# Point mutations in a minibinder against a VOC family protein

Target, a VOC family protein from Pseudomonadota (possibly one domain of it): MLHIEHLNLVVNDIPQTLTFYQAAFPHWKVRAEGVSQWSGVDRNWLHFGDDYQYLTFNDNGIEENRDLSGHQVGLAHFAFVTDNLMAIKNRLAKAGFDVHKEGVEHPHRANLYFLDPNGFEVEFVQYFSDIPQQRNSGDE

Starting design, a 73-residue minibinder: DFIEEVVELLAAYITPEQQAYLRRKVQRVRDSGEFTDDDTVLNIETLAKVLLKEQPGKLAEFQRQLAEFLARN

Predicted starting complex, target first:
């Protein structure tokens, strides 16, 4: 089965970043961590995930994320599927992260968008059908 | 079983086909080990809104019965 195995992200501060992802994924853990050089600059790195997939955070970040309302090439957002969107919303709200944007109303899915501490837009989607035509309807 | 009682409250308002769908989705959530019972009740409330979208009277009745059940337990 093909799936996204990890995303490799540059962040400003790993502990601050983890406040978001630990709240969303309390069953995820730090799989590995260390210090190594990137083009002559030491940085801390960390793998946060489950046994099969993870996010990588590197704390060599400077400045802010790209303007998400702009048109420069780059990451706009990334998304996770969940079987329980309201639980994710409630966990993030308790951690101080409110919904940034709601997806368009759809009969077979619901989508919520959040901003993490680095200004990355993170989407969570719950599907209410296992039929591809229903899950993907209205994709325009 | 607390979750099974919540499932049975919703089952009273939906068709046998919808009941089978509900039980599969709830079982998948439970099998994941990711969610508490409180989280799972949120999921069942969400599924009720989807399954009873065209029957708001039944949805409202389920929501009232669920609130009473949760208050007793």

Every structure, contact, gain, loss and tie described here is a computational estimate, not a measurement.

## E34N

E34 sits in a binder loop. Its side chain lies against the target's H27, and its backbone hydrogen-bonds to the target's R91. This mutation swaps the acid for its shorter, uncharged relative asparagine.

The N34 design ranks lower than the starting design, which remains the current lead. The model no longer finds a clear placement for the binder, so there are no new contacts to read. A plausible reason is the lost negative charge, since R91 is positively charged.

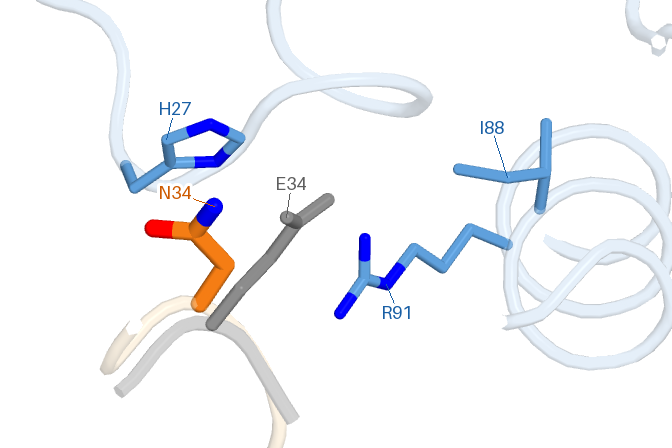
Close-up of E34N with the target's H27, I88 and R91; old side chain gray, new one orange, target residues blue. In every panel, a dashed line is a polar contact in that particular model; the description keeps to bonds found in a majority of the models.

## L42R

L42, on the binder's helix 3, rests against the target's M86. Arginine replaces a greasy side chain with a long, charged one.

Predicted affinity is essentially unchanged, and the current lead stays in place. R42 finds no lasting partner on the target. Elsewhere, the binder's Y21 shifts its hydrogen bond from the backbone of F128 to that of Y127 and now touches S129 and D130, while the salt bridges K25–D130 and D39–R91 disappear. Perhaps these changes offset one another, though the contacts don't settle it.

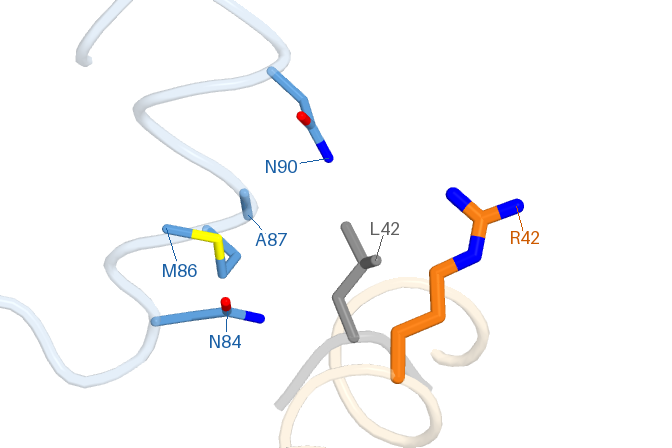
Close-up of L42R with the target's N84, M86, A87 and N90.

## V50R

V50 is further along helix 3, against the target's F128. Here too arginine replaces a hydrophobic residue.

This design is predicted to strengthen binding, and it becomes the current lead. R50 still lies against F128, and its side chain also hydrogen-bonds to the backbone of the target's H106 and P107. The binder's K53 gains a salt bridge with the target's E105, while R28 loses its own with D83. The likely benefit is that arginine adds polar contacts without giving up the hydrophobic one.

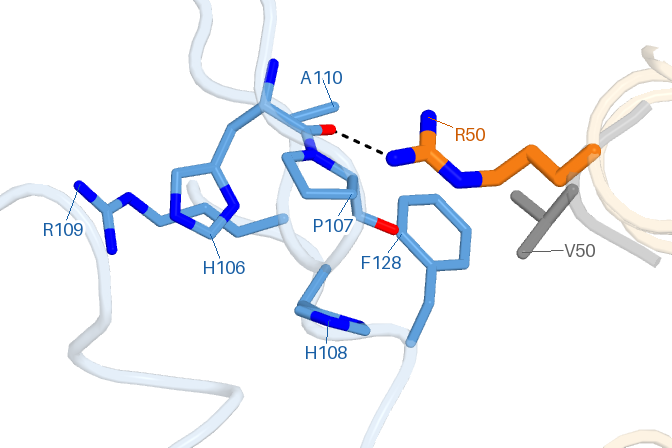
Close-up of V50R with the target's H106, P107, H108, R109, A110 and F128.

## V29R

V29, on helix 2, packs against the target's D83. The mutation puts a positive charge beside that acid.

On charge alone this looks attractive, yet the design is much less likely to bind, by the model, and the current lead is kept. The predicted complex loses its definition, so no R29 contact can be trusted. Arginine is far larger than valine, and a lack of room may outweigh the favorable charge.

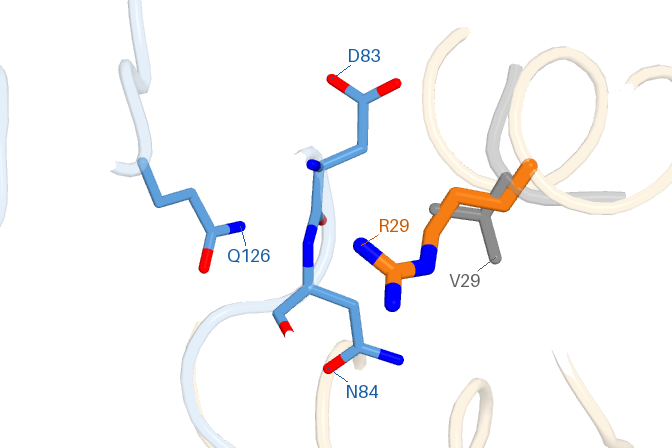
Close-up of V29R, laid onto the earlier design's pose, with the target's D83, N84 and Q126.

## R50I

This mutation returns to position 50, where R50 touches F128 and hydrogen-bonds to the backbone of H106 and P107. Isoleucine is hydrophobic and cannot make those side-chain hydrogen bonds.

Predicted affinity falls steeply, and R50 stays in the current lead. No well-defined complex emerges. Losing the hydrogen bonds fits a decline, but the starting design held its place with valine here, so the contacts don't explain why the drop is so large.

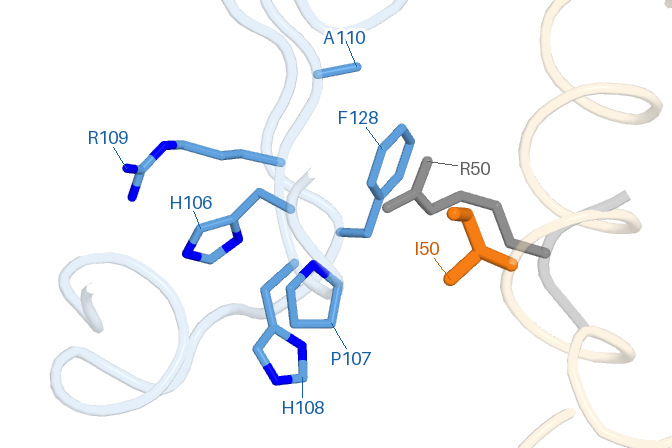
Close-up of R50I with the target's H106, P107, H108, R109, A110 and F128.

## F35L

F35 is a loop residue whose ring lies against the target's N84, A87 and R91. Leucine keeps the hydrophobic character but is smaller and not aromatic.

The result is a far poorer predicted binder, so the current lead is unchanged. The model cannot place L35 reliably against the target. The likely inference is that this spot needs the size or flat face of an aromatic ring, and not just any greasy side chain.

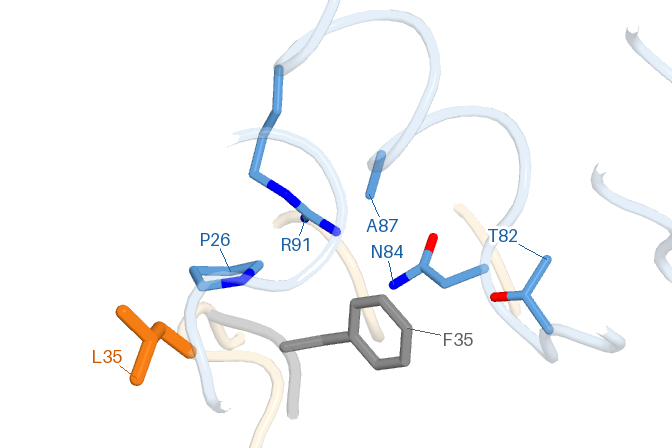
Close-up of F35L with the target's P26, T82, N84, A87 and R91.

## L47F

L47, on helix 3, packs against the target's F128. Phenylalanine would set one aromatic ring near another.

The F47 design ranks much lower than the current lead, which carries on as before. Its predicted interface comes apart, leaving no ring-to-ring contact to assess. The larger side chain probably doesn't fit where leucine does.

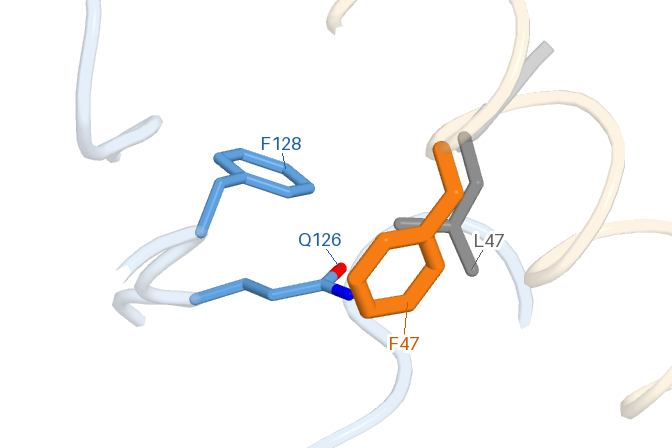
Close-up of L47F with the target's Q126 and F128.

## T46K

T46 is another helix 3 residue that touches the target's F128. Lysine is longer and positively charged.

This mutation is predicted to weaken binding, and T46 is retained. K46 leaves F128 and lies against M86 instead. The binder's Y21 moves its hydrogen bond from the backbone of F128 to that of Y127, the K25–D130 salt bridge is lost, and V29 no longer touches D83. A long charged chain seems poorly suited to a place beside an aromatic ring.

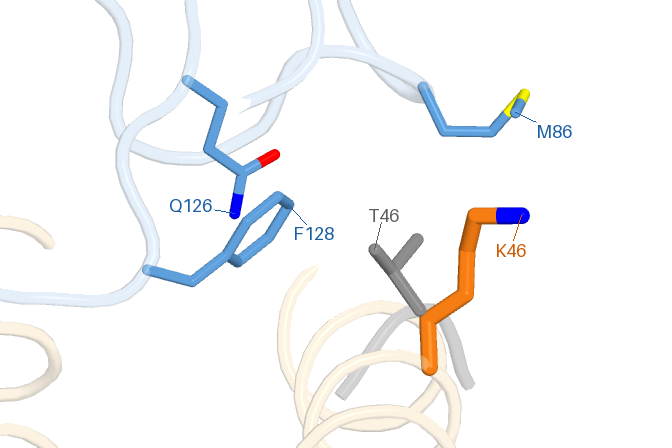
Close-up of T46K with the target's M86, Q126 and F128.

## N43F

N43, on helix 3, packs against the target's N84 and hydrogen-bonds to Q126. Phenylalanine trades this small polar group for a bulky ring.

By the model, the F43 design is much less likely to bind than the current lead, which stands. The binder has no dependable position on the target. The ring's bulk is the likeliest problem.

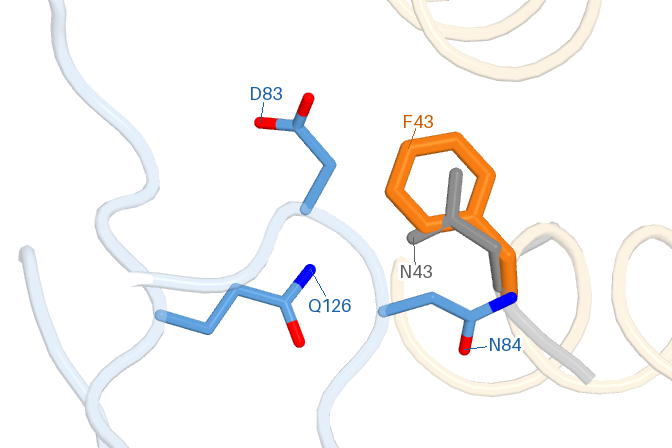
Close-up of N43F with the target's D83, N84 and Q126.

## K53T

K53 lies in a loop just past helix 3 and forms a salt bridge with the target's E105. Threonine is short and uncharged.

The design ranks lower, and the current lead keeps its lysine. T53 makes no lasting contact with the target. Losing an attractive charge pair is the simple explanation.

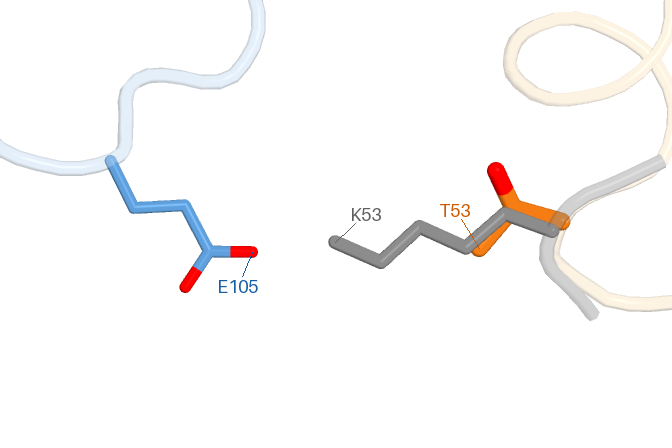
Close-up of K53T with the target's E105.

## R50M

Position 50 comes up again, with R50 still bound to the backbone of H106 and P107 and resting on F128. Methionine is long and flexible but carries no charge.

This is a much poorer predicted binder, and R50 is kept. Once more the complex has no clear arrangement. Length without arginine's polar end does not appear to be enough, although the size of the drop remains unexplained by contacts.

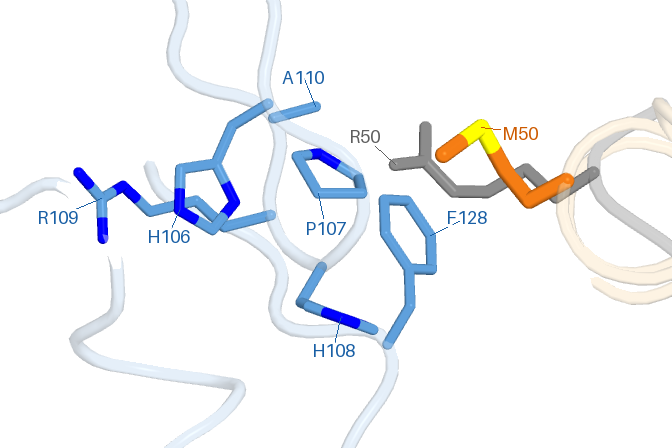
Close-up of R50M with the target's H106, P107, H108, R109, A110 and F128.

## D39W

D39, on helix 3, has three links to the target: a backbone hydrogen bond to N84, packing against A87 and a salt bridge with R91. Tryptophan is large, aromatic and uncharged.

The mutation is predicted to weaken binding severely, so the current lead retains D39. The model gives W39 no trustworthy placement. Removing the negative charge opposite R91 is a probable cause.

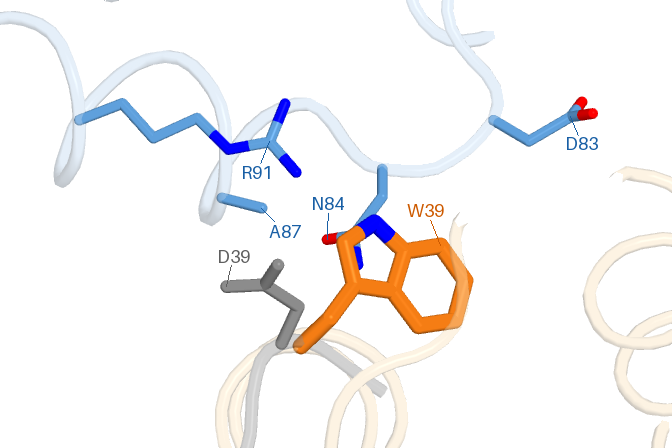
Close-up of D39W, laid onto the earlier design's pose, with the target's D83, N84, A87 and R91.

## K53D

At position 53, K53 pairs with the target's E105. Aspartate reverses the binder's charge.

Predicted affinity falls, and the lysine stays. D53 has no stable contact, and a regained salt bridge between the binder's R28 and the target's D83 doesn't make up for it. Two acids facing each other would be expected to repel.

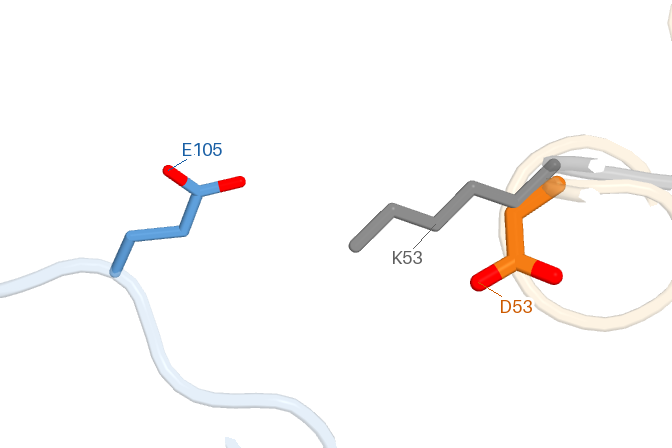
Close-up of K53D with the target's E105.

## R50P

R50's contacts are the same as before: the backbone of H106 and P107, and the ring of F128. Proline removes the long side chain and is a poor fit within most helices.

The P50 design ranks far below the current lead, which does not change. No convincing complex is predicted. Disruption of helix 3 is a reasonable suspicion.

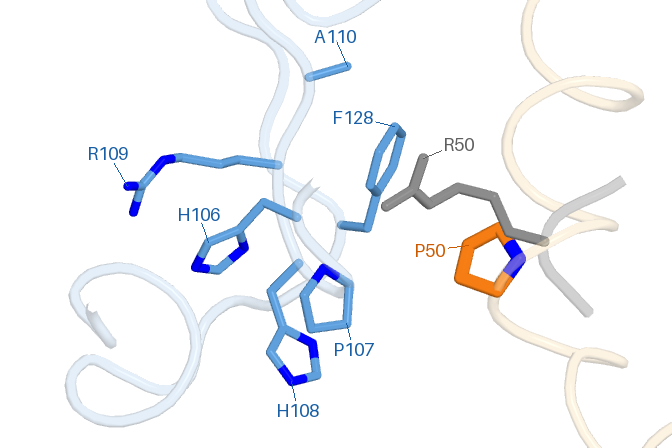
Close-up of R50P with the target's H106, P107, H108, R109, A110 and F128.

## N43L

N43 still packs against N84 and hydrogen-bonds to Q126. Leucine gives up that polar group for a mid-sized hydrophobic one.

This design is a better predicted binder and becomes the current lead. L43 makes only light contact with D83, N84 and Q126. The binder's R28 regains its salt bridge with D83, but R50 loses its hydrogen bond to H106 and K53 its salt bridge with E105. Those contacts don't clearly account for the gain; leucine's stronger preference for helices may contribute.

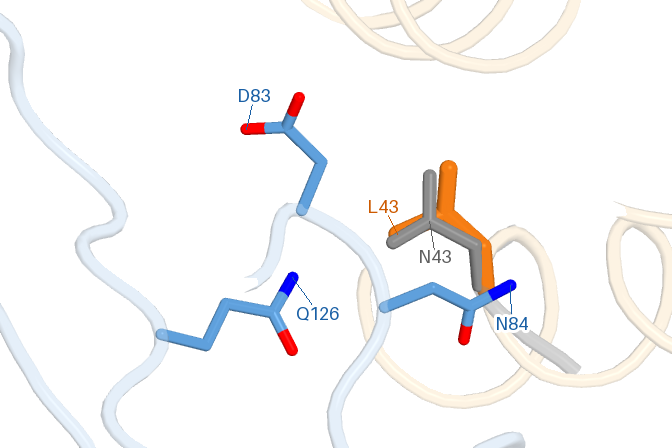
Close-up of N43L with the target's D83, N84 and Q126.

## D39E

D39 holds N84 through its backbone, touches A87 and pairs with R91. Glutamate keeps the charge and is slightly longer.

Predicted affinity rises, and E39 joins the current lead. It keeps all three of D39's links. Nearby, the binder's R24 gains a salt bridge with the target's D130, while R28 gives up the one with D83. Preserving the negative charge probably explains why the change is tolerated, but not why it helps.

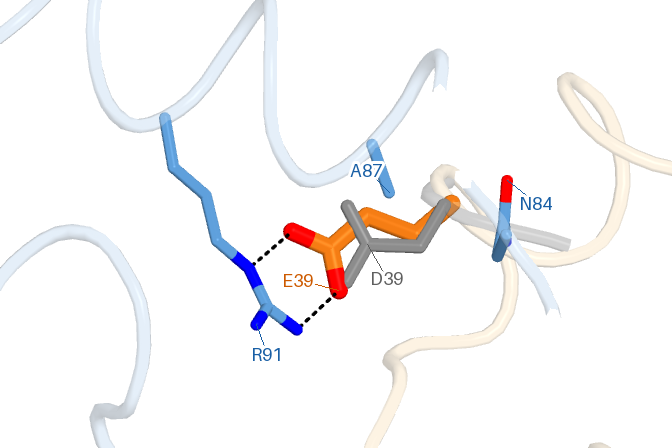
Close-up of D39E with the target's N84, A87 and R91.

## L43M

L43 lightly touches D83, N84 and Q126. Methionine is also hydrophobic, but more flexible.

The M43 design is less likely to bind, by the model, so L43 remains. M43 packs against N84, and the binder's R28 switches its salt bridge from D130 to D83. The contacts offer no clear reason for the decline.

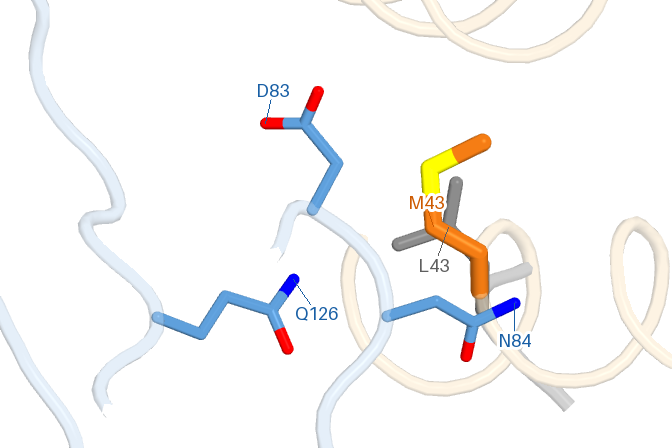
Close-up of L43M with the target's D83, N84 and Q126.

## The final design

The best design carries V50R, N43L and D39E, and is predicted to bind far more strongly than the starting design.

Final design: DFIEEVVELLAAYITPEQQAYLRRKVQRVRDSGEFTDDETVLLIETLAKRLLKEQPGKLAEFQRQLAEFLARN

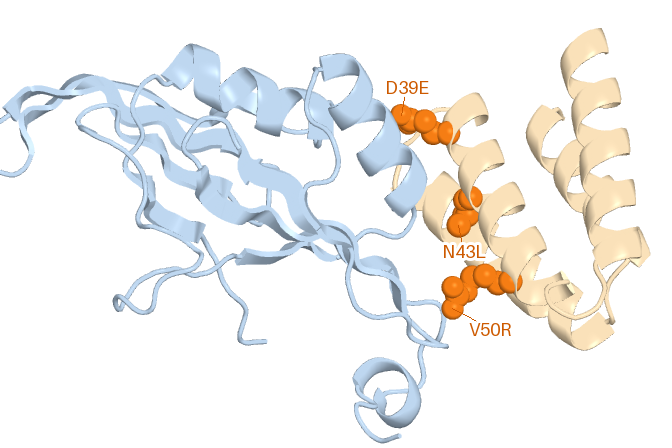
The whole final complex, target pale blue and binder pale orange, with side chains that differ from the start as orange spheres.

## What this target wants from a binder

The predictions favor a binder that covers the target's F128 with fitted, mostly hydrophobic side chains and surrounds it with well-placed charges. L47 and T46 both touch F128, and neither the larger phenylalanine at 47 nor the charged lysine at 46 is favored. Position 50 does best with arginine, which combines contact with F128 and a hydrogen bond to the loop backbone at P107. Valine is workable there; isoleucine, methionine and proline fare much worse.

Near the target's R91, keep an acid at 39, with glutamate ahead of aspartate, and keep E34 and the aromatic F35. Close to D83, V29 is preferred over arginine, so an opposite charge alone is not enough. Position 43 favors leucine over asparagine and methionine, while phenylalanine does badly.

Positive residues on helix 2 suit the acidic D130, which the final design meets with R24, K25 and R28, though none of these was mutated. Position 42 looks tolerant, since arginine matches leucine. At 53, lysine beats threonine and aspartate, yet its salt bridge with E105 is absent from the final design, so that contact seems helpful at most, not essential.